# Designing a minibinder against a clostridial LytTR protein

The target is an HTH LytTR-type domain-containing protein from Clostridia.

Target sequence: MNEEKYIPIICGKETAKVRVSDVVMVMKDKRKLRIVTDEKEYDFYERMEHVEPLLDSRFFCCLKGCYINLEKVISMTDQTIYFDNGFTFGLGRQNFIKTRQRYKLYLKKTAIR

Starting binder: NKQRKKNRKAAIAFAKEVSKNKKFSKKVRKAAKKQLKKVKKSGKPLTKQEKLKALHKVGRVFHKVMRDNGYDPEAYKAFRDIFRKYAQ

Predicted structure:
Amino acid sequence: MNEEKYIPIICGKETAKVRVSDVVMVMKDKRKLRIVTDEKEYDFYERMEHVEPLLDSRFFCCLKGCYINLEKVISMTDQTIYFDNGFTFGLGRQNFIKTRQRYKLYLKKTAIR
Amino acid sequence: NKQRKKNRKAAIAFAKEVSKNKKFSKKVRKAAKKQLKKVKKSGKPLTKQEKLKALHKVGRVFHKVMRDNGYDPEAYKAFRDIFRKYAQ
């Protein structure tokens, strides 16, 4: 049985739910969260602590206040993460090295049966 | 090699498909046309990373337009599907 988790989005203009598997990136911006998904972006008041428990092992904290979905990454080079929806995200050198190491492990794990 | 020639053809096909798709704004279609001209003028085969960078240059414009002008679900899905088709 497939278990599908959702992130609830409740804001003044919009009430929605987002399938976790569709999430590309979750980023904190002061009191708001920005969630980039396969279908749209959301920008709403929420605490990262409320969203973090909903994220699964596909997600990695690439810097404080930012989680990326490794399943959506197609390349990492030049301190830039390239996502399969055309989105890009830049990291400082140390966070890039750490994230790239984790991405290599993710790729190895998904290739092994 | 054969793969680098395929990467160039994919970048061209991507740029053509985006530039012709009316679901995308004029700014996005123009960005695709710019990449199309650049890749054709070069004549050189592309590494996979060079292909992805060309595709992502259009992707950056697309995502900026969505963020600046408001979300369009049909355009977003269309772009994602076209992008994934050629990013392989």

Nothing here is measured in the laboratory: all structures and effects on binding are a model's predictions.

## Step 1: His63

The binder's His63, on helix 3, hydrogen-bonds to the backbone of target Asn85 and Phe87 and rests against Gly86 and Phe87. What happens with serine in place of His63?

Predicted binding is greatly reduced, and the starting binder remains the working design. The model cannot place the variant reliably. Serine can hydrogen-bond too, but is probably too short to reach this backbone or cover it as the ring does.

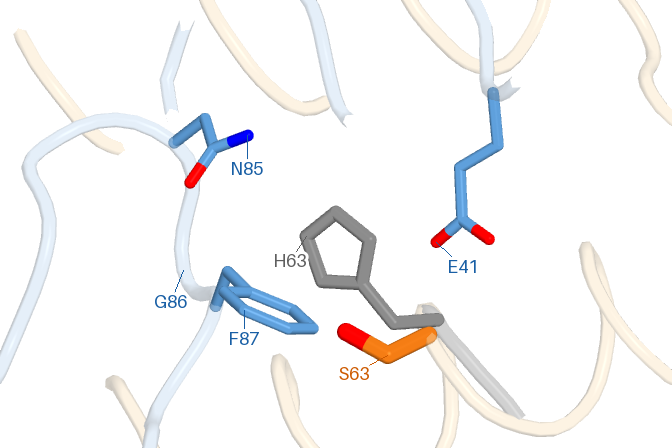
Serine (orange) in place of binder His63 (gray), overlaid on the earlier pose, with target Glu41, Asn85, Gly86 and Phe87 (blue). The close-ups each come from a single predicted structure, whose polar contacts are dashed; the description keeps to bonds found in a majority of the models.

## Step 2: His56 and Ala87

Binder His56 sits among target Ile74, Tyr82, Gly86 and Thr88 and hydrogen-bonds to the target's Phe83 backbone, while binder Ala87 grazes Ile74. How does tryptophan in place of His56 fare alongside phenylalanine in place of Ala87?

The pair is predicted to be strongly deleterious and is dropped. No dependable complex emerges. Either larger side chain could crowd the surface around target Ile74, but their effects cannot be separated.

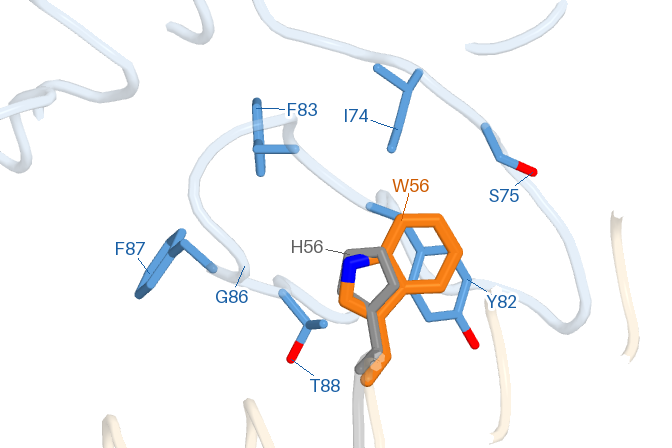
Tryptophan in place of binder His56, with target Ile74, Tyr82, Phe83, Gly86 and Thr88.

## Step 3: Arg84

On helix 4, binder Arg84 forms salt bridges with target Asp38 and Asp84, but also lies near the like-charged Lys72. What does tyrosine in place of Arg84 do?

Predicted binding is reduced, so arginine stays. The variant's position on the target is uncertain. A neutral ring cannot form salt bridges, and losing them likely outweighs any relief from repulsion.

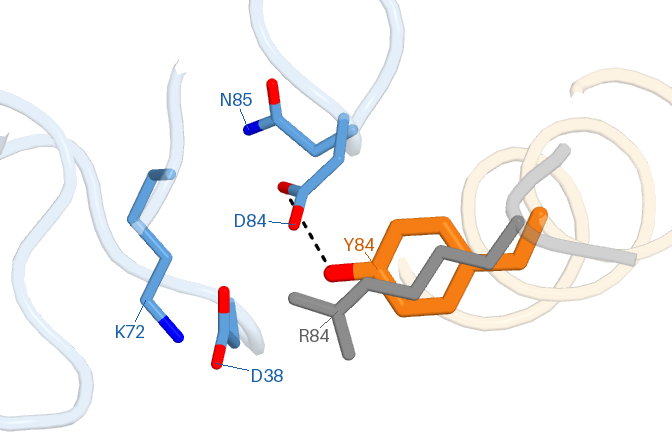
Tyrosine in place of binder Arg84, with target Asp38, Lys72, Asp84 and Asn85.

## Step 4: Lys53 and Phe83

Binder Lys53 pairs with target Asp78, and binder Phe83 lies against target Asp84, Asn85 and Gly86. What follows from arginine in place of Lys53 and isoleucine in place of Phe83?

Together they are predicted to be deleterious, and neither is kept. Arginine preserves the salt bridge, while isoleucine misses target Asn85. Elsewhere, binder Arg80 gains a salt bridge and His63 gains packing, but Gln49, Leu52 and Arg67 lose contacts. Removing the broad aromatic ring may unsettle the fit, though neither mutation is tested alone.

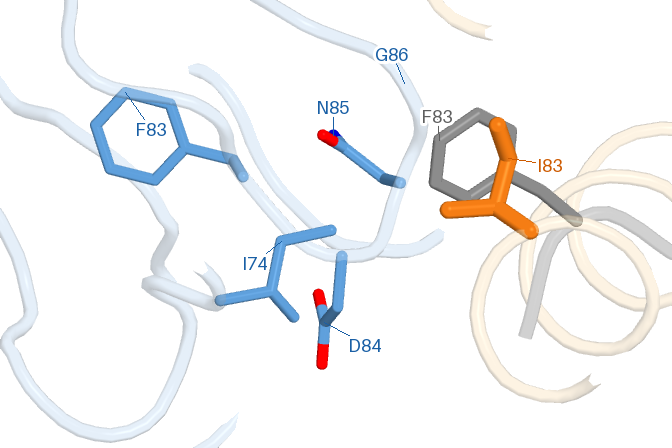
Isoleucine in place of binder Phe83, with target Asp84, Asn85 and Gly86.

## Step 5: Leu52

Binder Leu52, on helix 3, leans on target Ile74. Does its isomer, isoleucine in place of Leu52, make a difference?

Predicted binding is improved, and Ile52 enters the working design. It still meets target Ile74 and now also touches Ser75 and Tyr82. Branching nearer the backbone seems to fit the same hydrophobic bulk more closely to this patch.

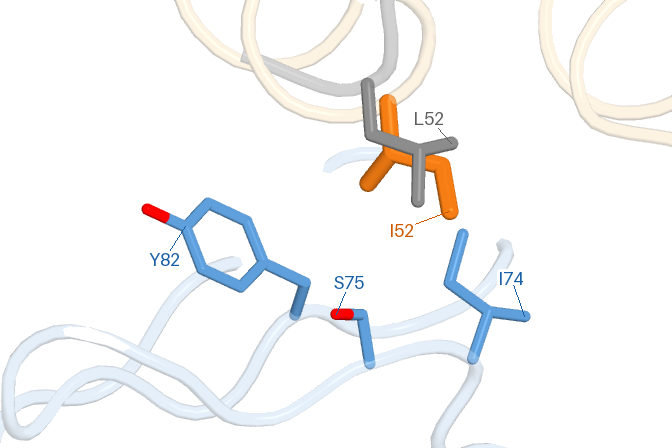
Isoleucine in place of binder Leu52, with target Ile74, Ser75 and Tyr82.

## Step 6: Arg4

Binder Arg4, on helix 1, has no lasting contact with the target. What comes of lysine in place of Arg4?

The mutation is predicted to be neutral and is not adopted. Lysine also stays clear of the target, and exchanging positive residues there presumably matters little.

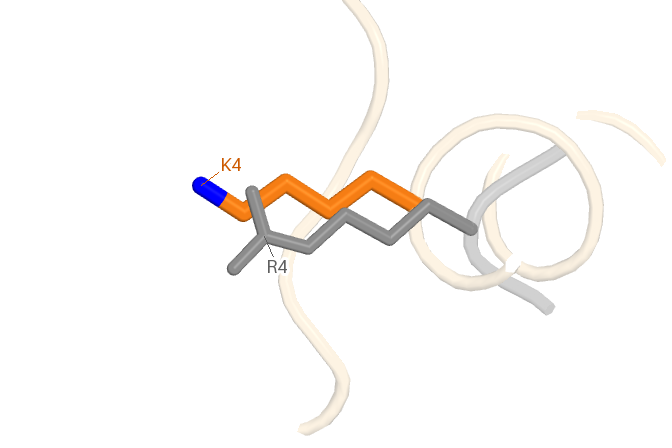
Lysine in place of binder Arg4, with no target residue nearby.

## Step 7: His63 and Arg84

Binder His63 holds the target's Asn85 to Phe87 stretch, and binder Arg84 bridges target Asp38 and Asp84. What about phenylalanine in place of His63 with glutamate in place of Arg84?

Predicted binding is sharply reduced, and both are discarded. The model finds no convincing arrangement. Phenylalanine keeps a ring but lacks histidine's hydrogen-bonding nitrogens, and glutamate would bring negative charge toward the aspartates; either could be responsible.

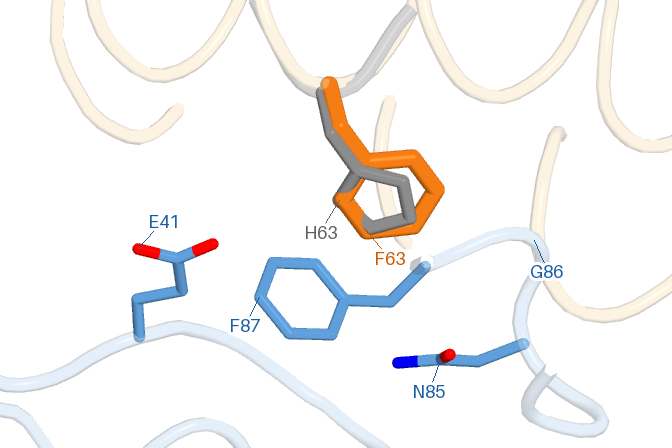
Phenylalanine in place of binder His63, overlaid on the earlier pose, with target Glu41, Asn85, Gly86 and Phe87.

## Step 8: Ala11 and Phe83

Binder Ala11, on helix 1, lies outside the interface, whereas binder Phe83 covers target Asp84, Asn85 and Gly86. How does the design respond to isoleucine in place of Ala11 and serine in place of Phe83?

This combination is predicted to be highly deleterious, so the working design stands. With no trustworthy complex to inspect, the likelier cause is serine's inability to cover the target loop, although Ile11 might disturb the binder's fold.

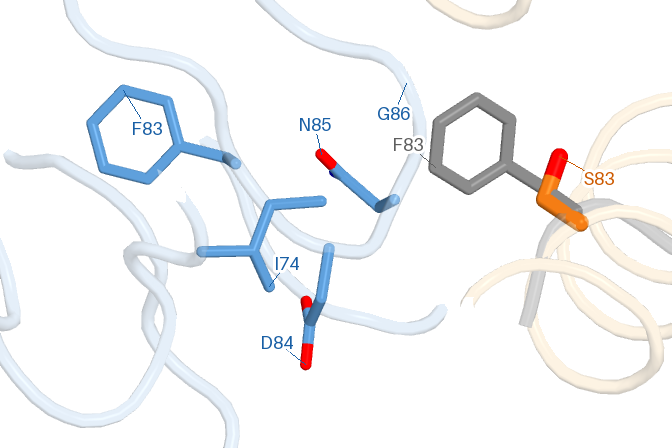
Serine in place of binder Phe83, overlaid on the earlier pose, with target Asp84, Asn85 and Gly86.

## Step 9: Glu74

Binder Glu74, on helix 4, has no regular partner on the target. Does aspartate in place of Glu74 matter?

Predicted binding is essentially unchanged, and glutamate is retained. The shorter acid finds no partner either, which likely explains the indifference.

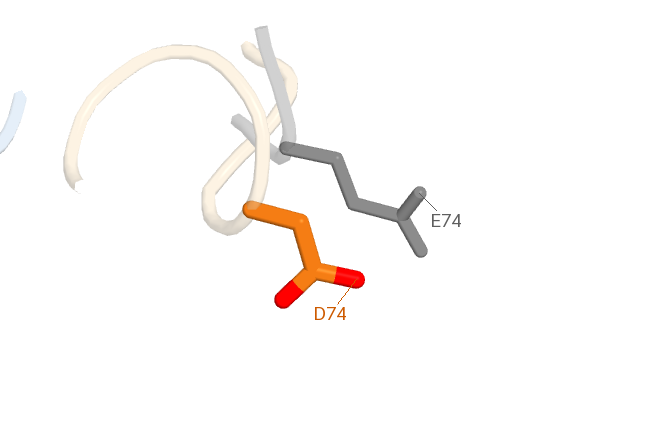
Aspartate in place of binder Glu74, with no target residue nearby.

## Step 10: Asn69

Binder Asn69, on helix 3, makes no persistent target contact. What is the effect of glutamine in place of Asn69?

It is predicted to be neutral, and the working design keeps asparagine. The longer amide remains off the target. Binder Arg67 loses its salt bridge to target Glu41, apparently at little cost.

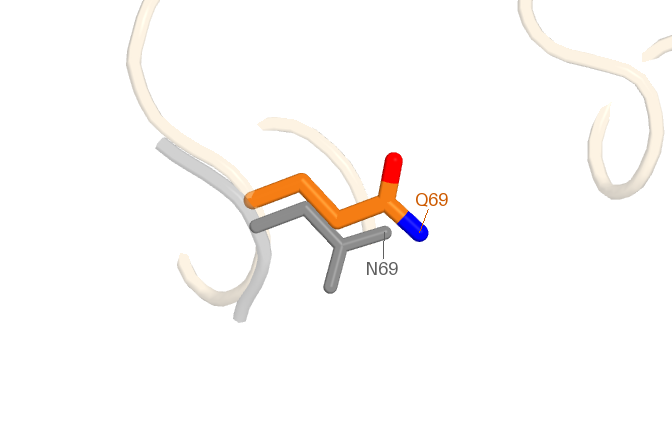
Glutamine in place of binder Asn69, with no target residue nearby.

## Step 11: Tyr76

Binder Tyr76, on helix 4, lies along target Asp38, Glu39 and Lys40, hydrogen-bonding to Asn85 and the Thr37 backbone. How does tryptophan in place of Tyr76 compare?

Predicted binding is reduced, and tyrosine stays. Tryptophan extends the packing to target Glu41, but trades the original hydrogen bonds for ones to the Asp38 and Glu39 backbone. Tyrosine may suit the site because it links the two target loops.

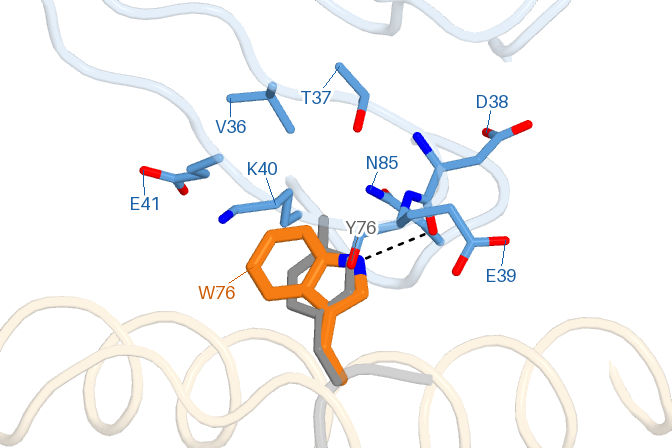
Tryptophan in place of binder Tyr76, with target Thr37 to Glu41 and Asn85.

## Step 12: Gly59

Binder Gly59, on helix 3 between the interface histidines, only brushes target Gly86. What happens with glutamine in place of Gly59?

The mutation is predicted to be severely deleterious and is rejected. The binder no longer settles into a clear position. Glycine probably lets the helix approach the target closely, leaving no room for a long side chain.

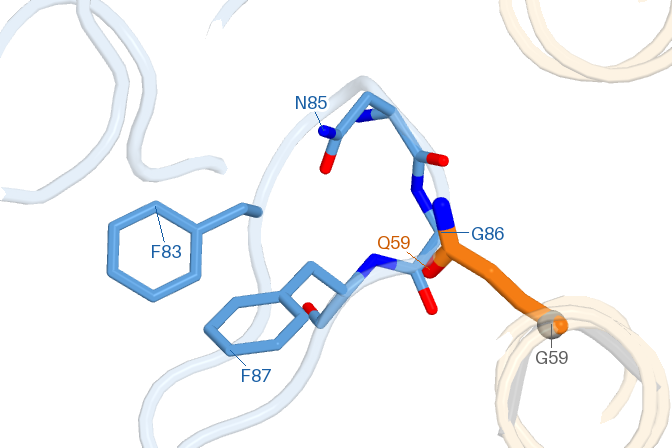
Glutamine in place of binder Gly59, overlaid on the earlier pose, with target Phe83, Asn85, Gly86 and Phe87.

## Step 13: Gly59

Binder Gly59 still skims target Gly86. Does a flat ring, histidine in place of Gly59, behave differently?

Predicted binding is again greatly reduced, and glycine remains. This complex is also poorly defined. The same result from an amide and a ring suggests that bulk is the problem.

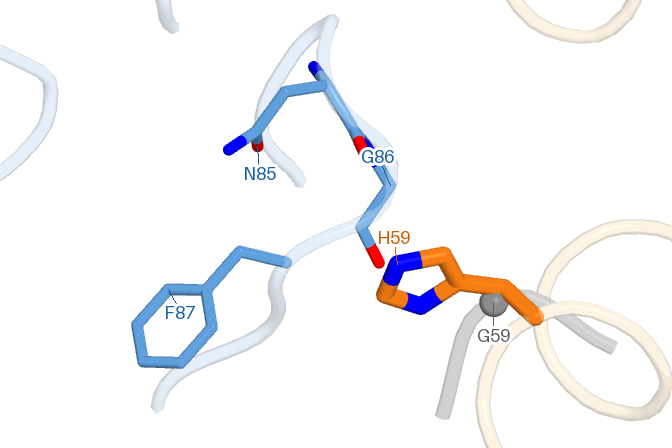
Histidine in place of binder Gly59, with target Asn85, Gly86 and Phe87.

## Step 14: Ile52 and Gly59

Binder Ile52 touches target Ile74, Ser75 and Tyr82, while binder Gly59 sits by target Gly86. What results from valine in place of Ile52 plus lysine in place of Gly59?

The pair is predicted to be very deleterious, and neither carries forward. No reliable contacts can be read. Lysine fits the pattern of crowding at position 59, so valine's own effect remains unknown.

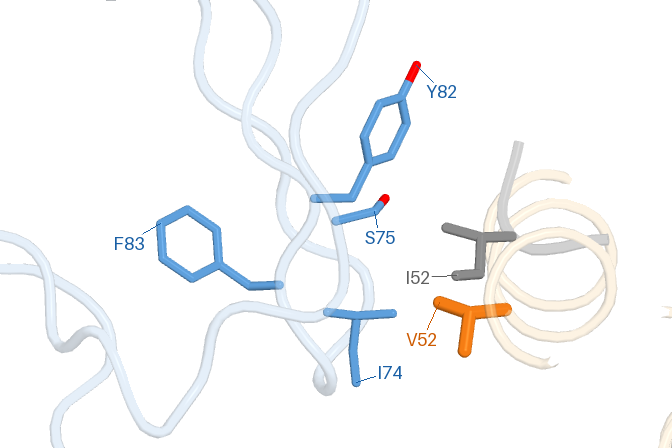
Valine in place of binder Ile52, with target Ile74, Ser75, Tyr82 and Phe83.

## Step 15: Met66 and Ala75

Neither binder Met66, on helix 3, nor Ala75, on helix 4, consistently touches the target. What do asparagine in place of Met66 and serine in place of Ala75 bring?

They are predicted to be beneficial together, and both join the working design. Neither new polar side chain engages the target, so contacts do not explain the gain, and neither mutation can be credited alone.

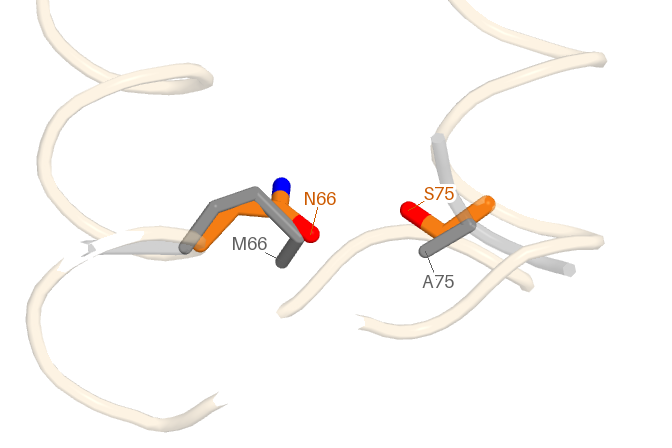
Asparagine in place of binder Met66 and serine in place of Ala75, with no target residue nearby.

## Step 16: His63 and Arg84

Binder His63 hydrogen-bonds to the backbone of target Asn85 and Phe87, and binder Arg84 pairs with target Asp38 and Asp84. How do asparagine in place of His63 and histidine in place of Arg84 perform?

Predicted binding is steeply reduced, and the pair is set aside. The model gives no assured placement. Both replacements are polar, but asparagine lacks the ring, and histidine is shorter than arginine and mostly uncharged. Polarity alone seems insufficient at one or both sites.

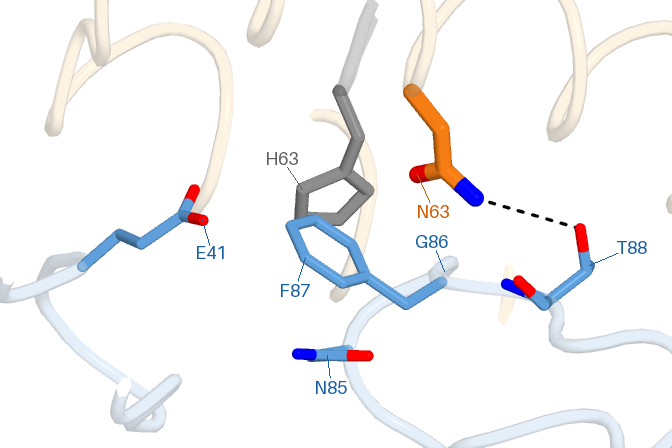
Asparagine in place of binder His63, with target Glu41 and Asn85 to Thr88.

## Step 17: Asn69

Binder Asn69 still lacks a stable target contact, but the working design now carries Asn66 and Ser75. What does glutamine in place of Asn69 do in this setting?

This time predicted binding is improved, and Gln69 is kept. It stays off the target itself, while binder Lys77 comes to rest on target Glu39 and binder Tyr71 releases target Glu39 and Lys40. The benefit may be indirect, and the contrast with step 10 suggests that it depends on the intervening mutations.

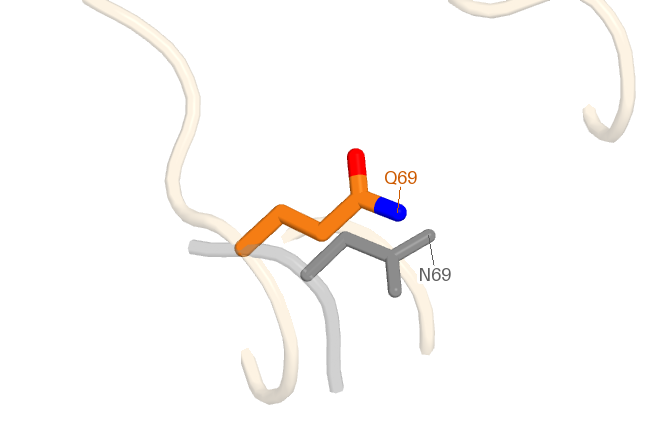
Glutamine in place of binder Asn69, with no target residue in range.

## Step 18: Arg4

Binder Arg4 remains apart from the target. How does lysine in place of Arg4 fare in the updated working design?

Predicted binding is about unchanged, and arginine stays. Lysine again forms no lasting contact, consistent with this position having little role in recognition.

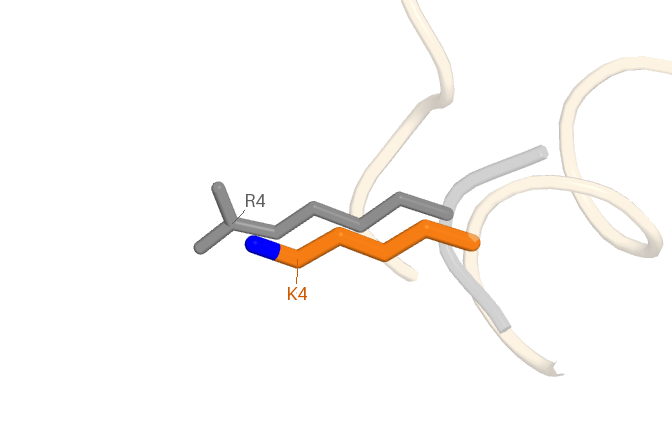
Lysine in place of binder Arg4, with no target residue in range.

## Step 19: Pro73

Binder Pro73, early in helix 4, makes glancing contact with target Glu39. What follows from alanine in place of Pro73?

The mutation is predicted to be deleterious, so proline is retained. Alanine loses that light touch, and binder Tyr71 regains the contacts with target Glu39 and Lys40 that it gave up in step 17. Proline's rigidity may help shape the turn into helix 4, which the restored contacts apparently cannot make up for.

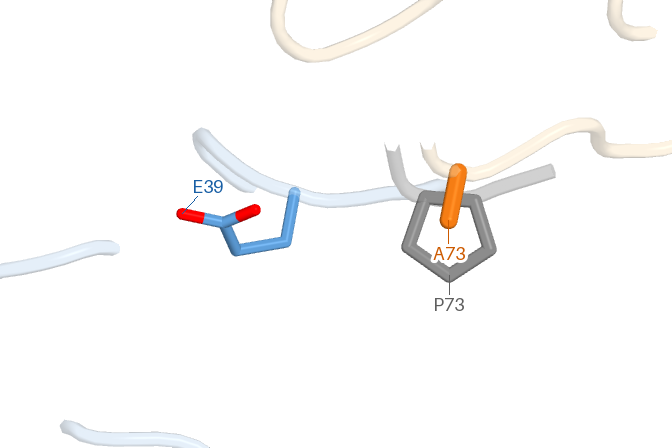
Alanine in place of binder Pro73, with target Glu39.

## What this target wants

The best design carries isoleucine in place of Leu52, asparagine in place of Met66, glutamine in place of Asn69 and serine in place of Ala75. Its predicted binding is greatly improved over the start, and its interface is modelled with confidence.

Final binder: NKQRKKNRKAAIAFAKEVSKNKKFSKKVRKAAKKQLKKVKKSGKPLTKQEKIKALHKVGRVFHKVNRDQGYDPESYKAFRDIFRKYAQ

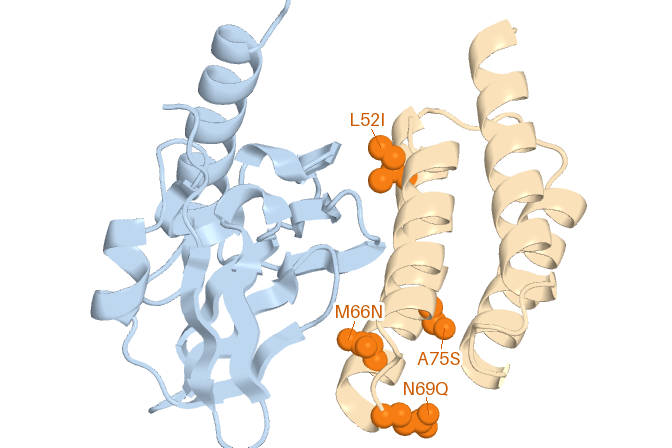
The final complex, with the target pale blue, the binder pale orange and the mutated side chains as orange spheres.

The predictions favor a binder whose helices 3 and 4 close around the target's Asp84 to Thr88 segment. On helix 3, they favor isoleucine at 52 against target Ile74, Ser75 and Tyr82, glycine at 59, and histidines at 56 and 63 that both pack and hydrogen-bond to the target backbone. On helix 4, they favor tyrosine at 76 along the target's Asp38 to Lys40 loop, phenylalanine at 83 over target Asp84 to Gly86, and positively charged arginine at 84 between target Asp38 and Asp84. The evidence for binder His56 and Phe83 comes only from paired mutations. Binder Lys53, Arg60, Arg67, Lys77 and Arg80 add contacts, though none is tested alone.

The predictions disfavor bulk at binder position 59, a small residue at 63, tryptophan at 76, loss of the positive charge at 84 and alanine in place of Pro73. They favor preserving the central contacts, adjusting hydrophobic shape at the edge, and exploring the region where helix 3 turns into helix 4.